# Side-chain preferences of a minibinder against cytochrome b-c1 complex subunit 7

The binder covered a largely helical surface of a fungal cytochrome b-c1 complex subunit 7, where aromatic and aliphatic side chains lie beside a few charged ones. All structures and binding effects described here came from computation, and none was measured.

Target sequence: MSLANYIKSSSFLKKIFVPLGNAYANAAGYRKLGLRYDDIIAEESDVVREALRRLSEKEAYDRAYRLRVAMQCSLSHTELPKEKWTKPEDDIRYLQPIIDEVEREVAERAHFDSLKPTRN

Starting minibinder, 71 residues: SKEMLRNGIFGFQLFIILLKIFLELLREEREAAGDPSEELAREFDEKDRGAREAIAALKEMRAAFEEMLAQ

Backbone model:
């Protein structure tokens, strides 16, 4: 199934996501929606899901709030006022350090397990 | 160009996450409707299916770009 054909053929999705794609093609455009870079990291890996579980209550709430605002802007075809865009100093890589730690722990576990003898 | 592949993957990830939030908002809207008319319920179902199909297609595109990047 061609993604472009699917999106273009659906009038609802076309109205929401074609303008969004045009406005946010580069990596920095997400800041106009109030997002941080780390808000966009794919959630499907076990490592990232574990890192997300490790966020403090406040960090998890704030992340969810930022994503919600971004989607509401997308639905209304608007951007936040410029004073509410994510400033470069506020684009904190809050998740990547936790991802790195989880990856280190997984690698340490795998190395330690490789040292265990088999029963045979 | 590996930078073009990374930018494409980033774009797919942005759209996937926004669509997932759209599904959360849709669920909340459906719950707030309580006992919706059959027409409104059908509109909820159509939007839900469309978003889920778009997510699946975006994940396939992202996987393809990730494979190219790994080469």
């Amino acid at each position: 199934m061609s993604l472009a054909n699917y999106i273009k053929s659906s009038s609802f999705l076309k109205k929401i996501f074609v303008p969004l794609g045009n406005a946010y093609a580069n990596a920095a455009g997400y800041r106009k929606l109030g997002l941080r870079y780390d808000d966009i990291i794919a959630e499907e890996s076990d490592v990232v899901r574990e890192a997300l579980r490790r966020l403090s209550e406040k960090e998890a709430y704030d992340r969810a709030y930022r994503l919600r605002v971004a989607m509401q802007c997308s639905l209304s075809h608007t951007e936040l006022p410029k004073e509410k865009w994510t400033k470069p100093e506020d684009d904190i890589r809050y998740l990547q350090p936790i991802i790195d730690e989880v990856e280190r722990e997984v690698a340490e576990r795998a190395h330690f397990d490789s040292l265990k003898p088999t029963r045979n | 160009s590996k930078e073009m592949l990374r930018n494409g993957i980033f774009g797919f990830q942005l759209f996937i996450i926004l669509l997932k939030i759209f599904l959360e908002l849709l669920r909340e809207e459906r719950e707030a409707a309580g006992d919706p008319s059959e027409e409104l319920a059908r509109e909820f179902d159509e939007k839900d299916r469309g978003a889920r199909e778009a997510i699946a297609a975006l994940k396939e595109m992202r996987a393809a770009f990730e494979e190219m990047l790994a080469q």

The binder's first helix supplied most of the interface. Its F10 lay against target Y30, Y37 and I40, while L18, I21 and F22 gathered around target M71. Salt bridges joined binder E28 to target R68, and binder K20, K59 and R62 to target E44. Each step below was compared with the parent sequence, the best design up to that point.

1. G50V, in the second helix, left predicted affinity about the same and was not kept. Glycine had only grazed target Y6 and L13. Valine rested against L13, and binder E24 gained a salt bridge to target R68, without evident benefit.

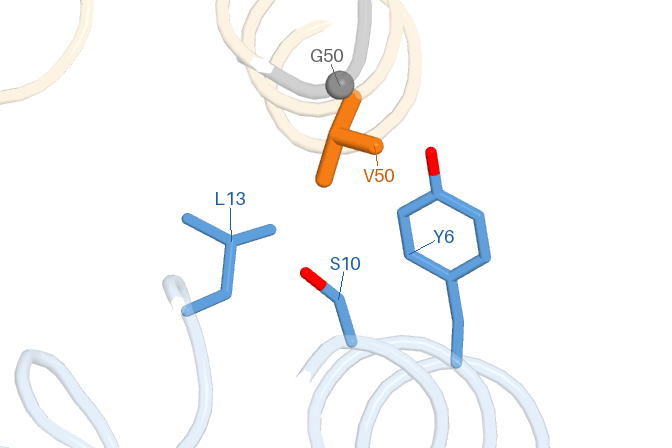
G50V near target Y6, S10 and L13, with the old side chain in gray, the new one in orange and target residues in blue. Throughout, dashed lines are the polar contacts of just the one model drawn; the description keeps to bonds found in a majority of the models.

2. L58A was predicted to be tolerated, and the parent sequence stood. Shortening this second-helix residue nearly removed its contact with target L3, which suggests that the contact contributed little.

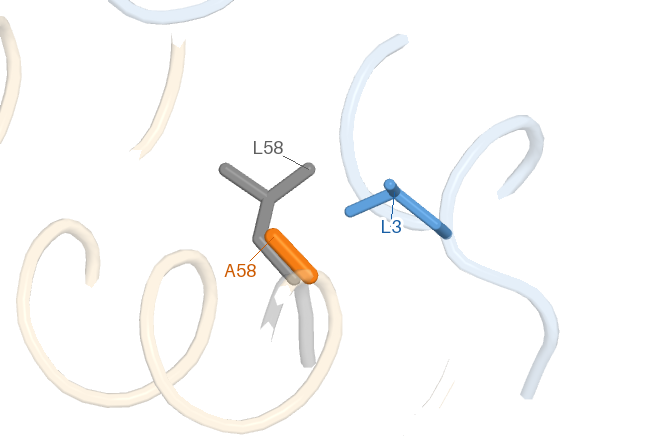
L58A beside target L3.

3. F10L/L25D/G50T/K59H was expected to hurt binding and was set aside. In the parent sequence, F10 met target Y30, Y37 and I40, L25 lay on target R68, and K59 paired with target E44, while G50 was marginal. The variant could not be placed reliably. Lost hydrophobic packing or a lost charge pair could be responsible, but no swap can be singled out.

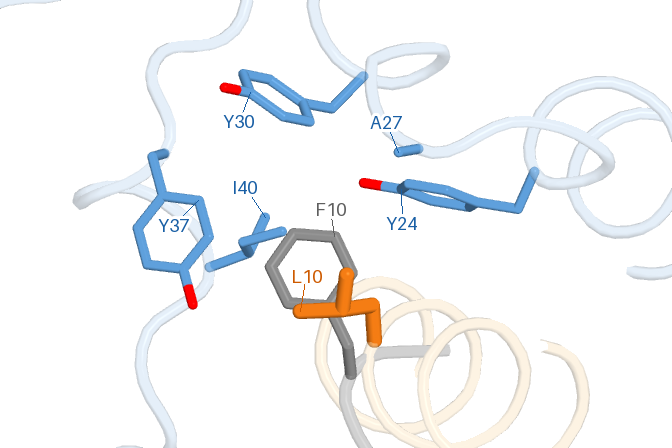
F10L among target Y30, Y37 and I40.

4. With L25V, predicted affinity was much higher, and the variant became the parent sequence. Leucine at this first-helix position had leaned on target R68, whereas valine met target M71. Binder E24 gained a salt bridge to R68, and binder I17 lost contact with target I40. The shorter branched side chain probably fitted better, since the same bridge had appeared without benefit in steps 1 and 2.

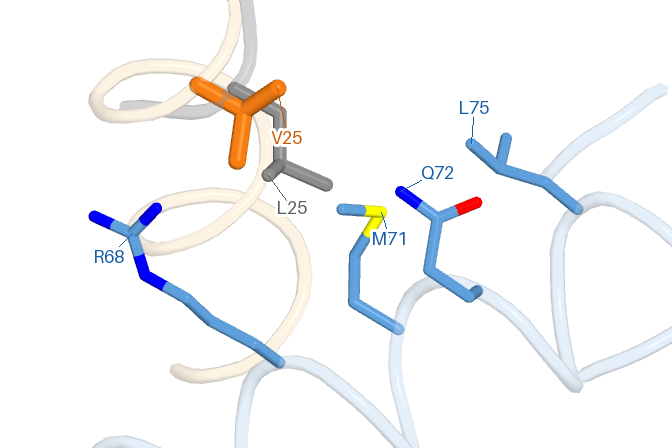
L25V with target R68, M71, Q72 and L75.

5. Q13G/F15L/F22L/R62F was predicted to be severely damaging and was discarded. Q13 had touched target A42, the phenylalanines had covered hydrophobic residues including target F17, L20, M71 and L75, and R62 had paired with target E44. No dependable binding arrangement emerged, perhaps because so many contacts were altered at once.

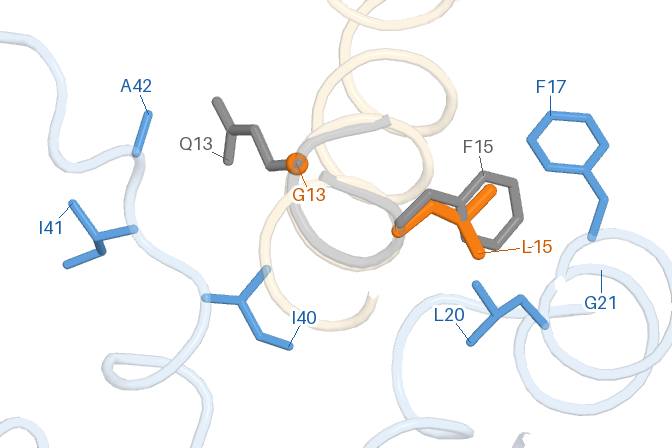
F15L and Q13G laid onto the parent sequence's pose, near target F17, L20, I40 and A42.

6. L18A sharply lowered predicted affinity and was not kept. Leucine had sat in the middle of the first helix against target L20, A70 and M71, and with alanine the binder's placement became uncertain. A methyl group was presumably too small to fill this hydrophobic site.

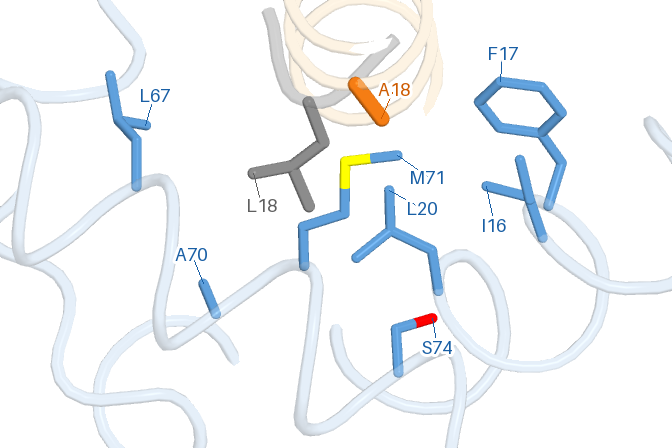
L18A facing target L20, L67, A70 and M71.

7. L58V was expected neither to help nor to hurt, so the parent sequence remained. Leucine, which now lay on target F17, gave way to a valine with no consistent partner. The binder shifted, losing contacts with target F12, L13 and L20 while its I17 regained target I40. Position 58 again appeared to matter little.

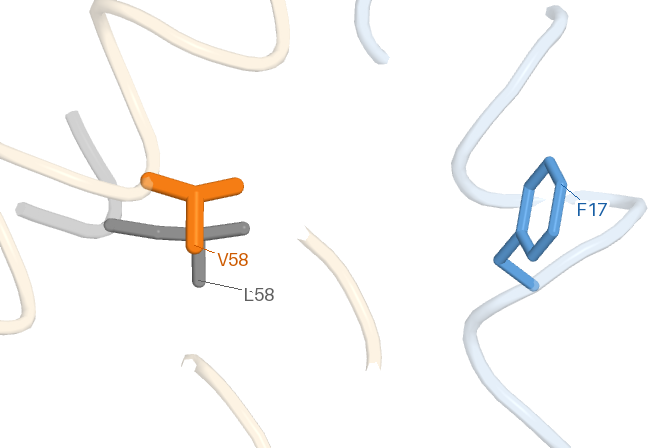
L58V beside target F17.

8. I21T was predicted to be strongly advantageous and was carried forward. Threonine met the same target residues as isoleucine: L67, R68 and M71. One helical turn away, binder V25 gained contact with R68, while the E24 salt bridge and the contact of F22 with target F12 disappeared. The smaller side chain may have let the helix seat more comfortably, although the contacts alone do not explain so large a gain.

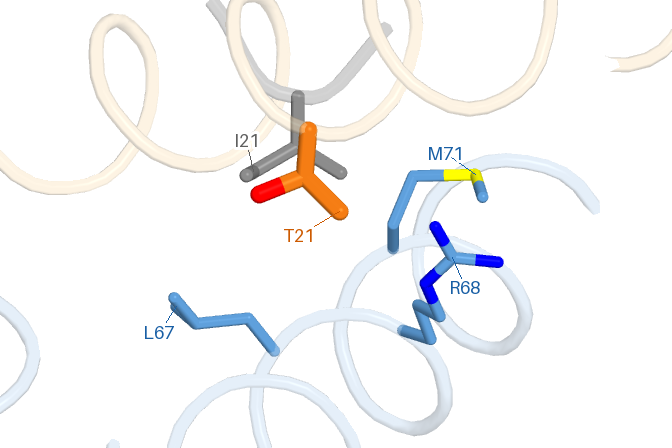
I21T against target L67, R68 and M71.

9. Predicted affinity was far lower with T21Y, and threonine stayed. Tyrosine still reached target L67, R68 and M71, but binder V25 lost its contact with R68. The order of threonine, isoleucine and tyrosine at least suggests a preference for the smallest of them, as would fit a site with little room.

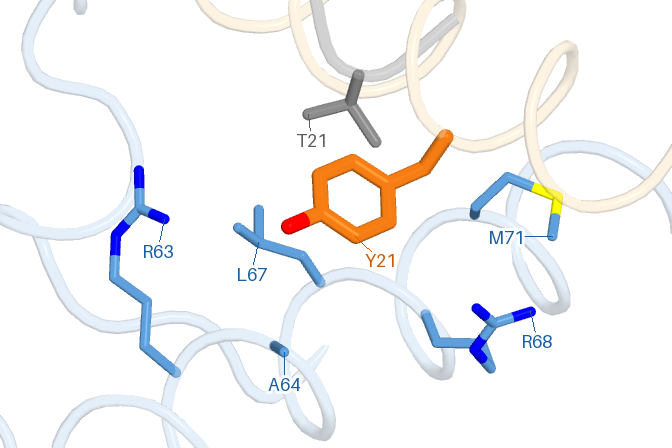
T21Y among target R63, L67, R68 and M71.

10. I16M made no appreciable difference to predicted binding and was not adopted. Isoleucine had only brushed target E44 from the first helix, and methionine found no lasting contact. Binder K59 lost its salt bridge to E44 at no apparent cost.

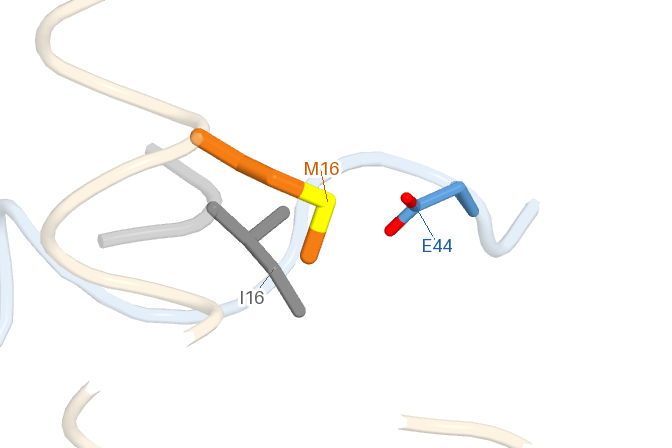
I16M near target E44.

11. F15M was predicted to be tolerated, leaving the parent sequence in place. The ring's contact with target L20 was exchanged for methionine contacts with target F17 and G21, and binder F22 regained target F12. One set of nonpolar contacts seemed to substitute for another.

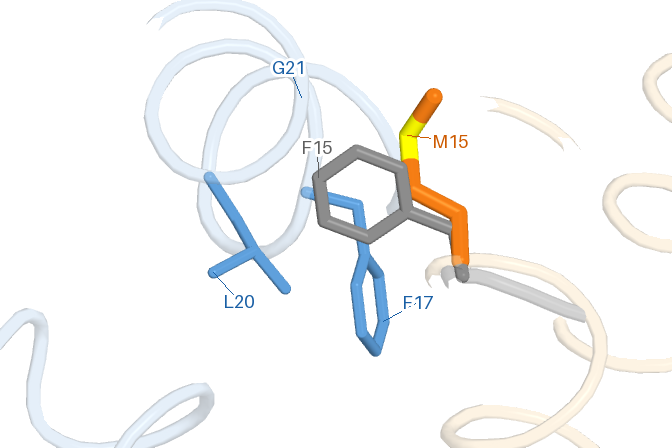
F15M with target F17, L20 and G21.

12. R62K was neutral for predicted affinity and was not retained at this step. Arginine had formed a salt bridge from the second helix to target E44, whereas lysine merely skimmed target A42. Binder I17 regained target I40. The bridge appeared dispensable, possibly because E44 had other positive partners.

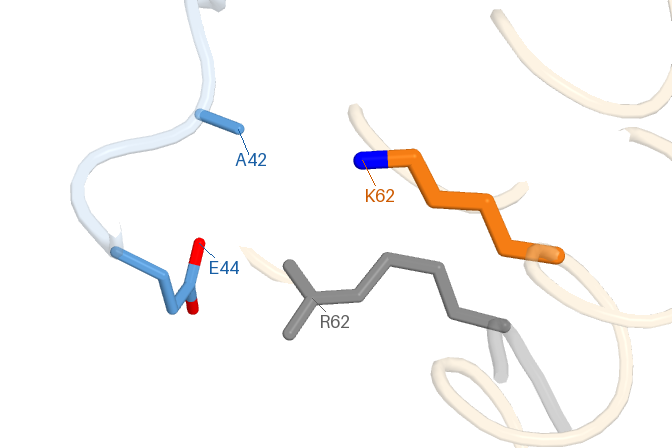
R62K near target A42 and E44.

13. F15I left predicted affinity level with that of the parent sequence, which was kept. Isoleucine touched target F17 instead of L20, and binder F22 again reached target F12. Like methionine, it suggested that position 15 did not need an aromatic ring.

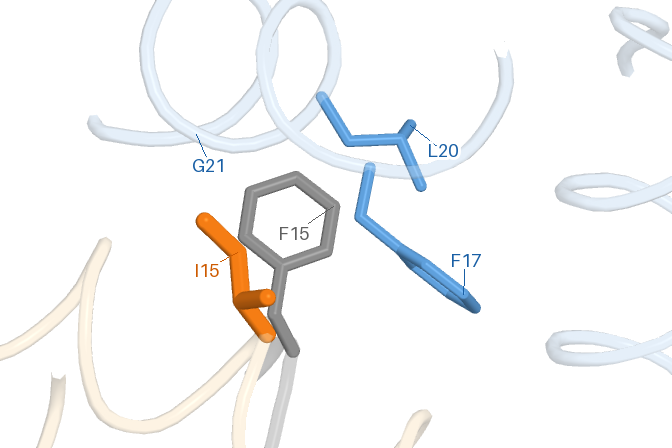
F15I with target F17, L20 and G21.

14. Q13L/L18V/G50R/K59E was expected to hurt greatly and was dropped. Q13 had rested on target I40 and A42, L18 on target A70 and M71, and K59 on target E44, while G50 had no regular partner. The variant gave no trustworthy complex. Shortening L18 recalled step 6, and glutamate at 59 could repel E44, but these effects were not separated.

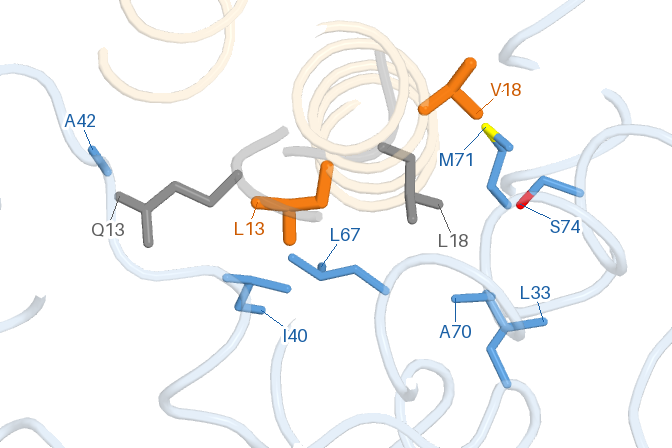
L18V and Q13L with target I40, A42, A70 and M71.

15. G50W was predicted to be tolerated but offered no gain and was not kept. Where glycine had made no stable contact, even tryptophan only grazed target Y6, S10 and L13, consistent with a position at the rim of the interface.

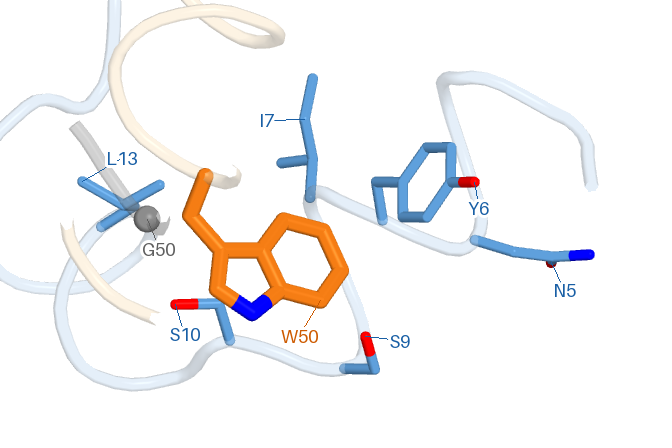
G50W near target Y6, S10 and L13.

16. F22G lowered predicted affinity, so phenylalanine stayed. Its ring had covered target M71 and L75, whereas glycine scarcely reached M71. The binder shifted, and the return of its E24 bridge to target R68 did not compensate. The likely cost was lost hydrophobic burial, perhaps compounded by glycine's poor helix propensity.

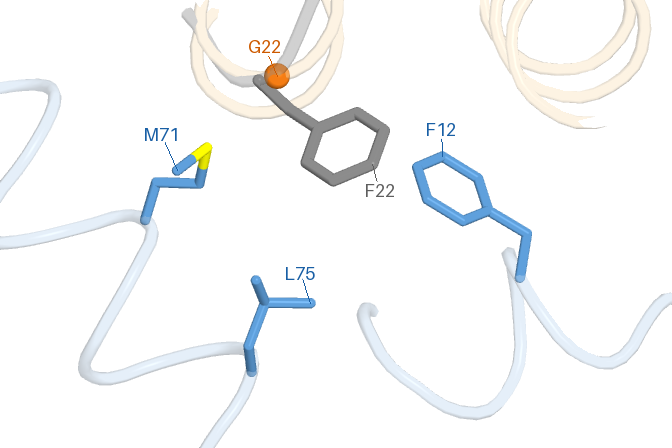
F22G beside target F12, M71 and L75.

17. N7F/G11L/F15Q/R62K was expected to help and became the parent sequence. N7 had hardly reached target A25, and G11 had lacked a steady partner. In the repositioned binder, F7 lay on target N26 and A27, and L11 on target Y24. Q15 kept only glancing contacts around target L20, and K62 gave up the bridge to target E44. The added nonpolar surface early in the first helix is a plausible cause, but only R62K had been tried alone, with no effect.

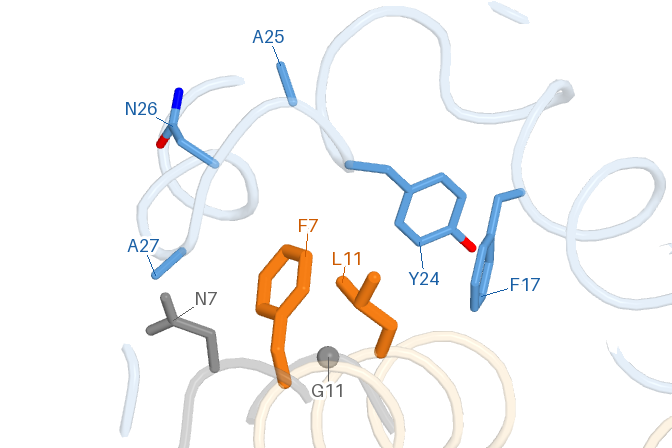
N7F and G11L with target Y24, A25, N26 and A27.

18. F10Y/Q15P/V25Q/L58F was predicted to be highly damaging and was rejected. The binder moved: Y10 left target Y37 and I40 and hydrogen-bonded to the backbone of target A27, A28 and G29, while binder F7 lost its contacts. Q25 kept target M71 but lost R68, P15 had no steady partner, and F58 reached target F17. Proline may have distorted the first helix, though it was not tested alone. The new hydrogen bonds evidently did not offset the losses.

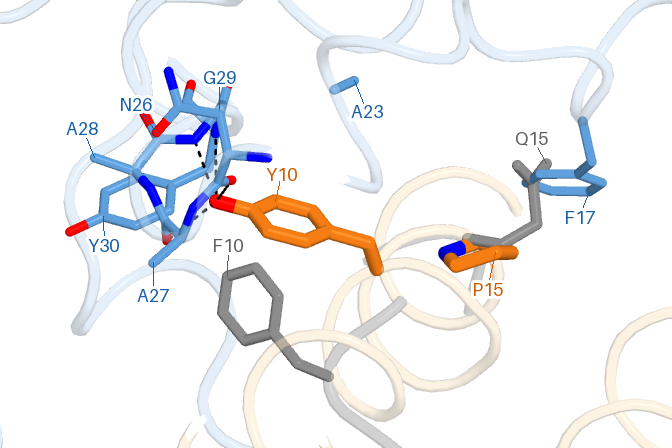
F10Y and Q15P near target F17, A27, G29 and Y30, with the old binder laid onto the new pose.

19. Predicted affinity was much lower for F10D/Q15Y/T21F/F22M, and the parent sequence was retained. No reliable placement was obtained. Aspartate put a charge where F10 had met target Y30, Y37 and I40, and phenylalanine added bulk where T21 had met target L67, R68 and M71. Either could have contributed, as could replacing the ring over target M71 and L75 or enlarging the lightly engaged Q15.

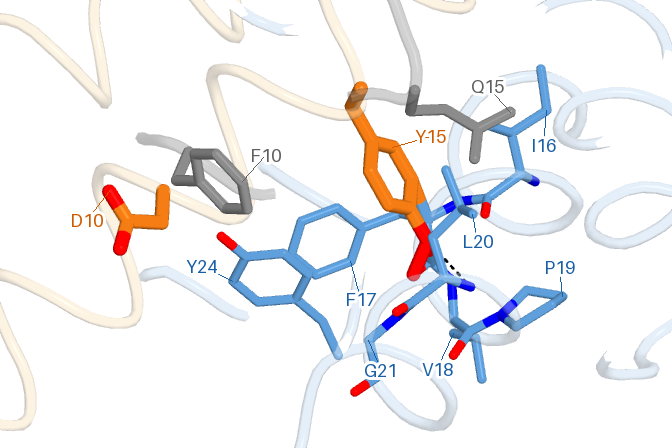
Q15Y and F10D with target I16, F17, L20 and Y24.

The best design overall came from step 17. It carried N7F/G11L/F15Q/I21T/L25V/R62K, had a confidently modelled interface, and had far higher predicted affinity than the starting design.

Final sequence: SKEMLRFGIFLFQLQIILLKTFLEVLREEREAAGDPSEELAREFDEKDRGAREAIAALKEMKAAFEEMLAQ

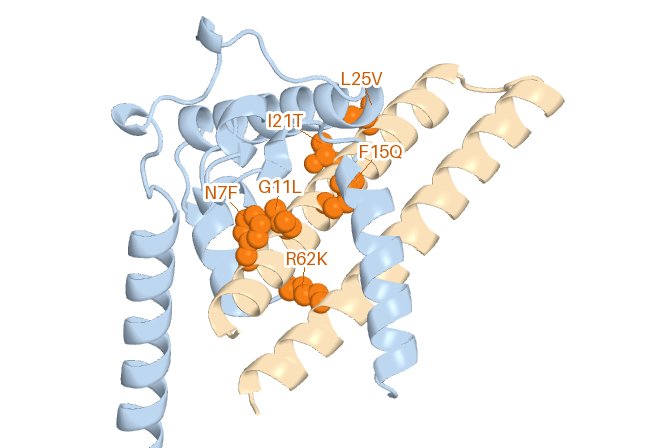
The final complex, with the target in pale blue, the binder in pale orange and side chains that differ from the start as orange spheres.

For this target, the predictions favored an interface carried by the binder's first helix. The clearest preferences surrounded target M71: substantial hydrophobic side chains at binder positions 18 and 22 (leucine and phenylalanine), and compact branched ones at 21 and 25 (threonine and valine). Phenylalanines at 7 and 10 and leucine at 11 extended the interface across target Y24 to I40, although their support came only from combined swaps. Binder Q13, L14 and I17 filled the middle, with Q13 hydrogen-bonded to the backbone of target I40. Binder K20 and K59 complemented target E44, and E28 complemented target R68, though none was varied alone.

Positions 15, 16, 50, 58 and 62 tolerated the single swaps tried. The predictions argued against stripping the side chain from 18 or 22 and against an aromatic ring at 21. Less directly, they also disfavored a negative charge at 10 or 59 and a proline within the first helix.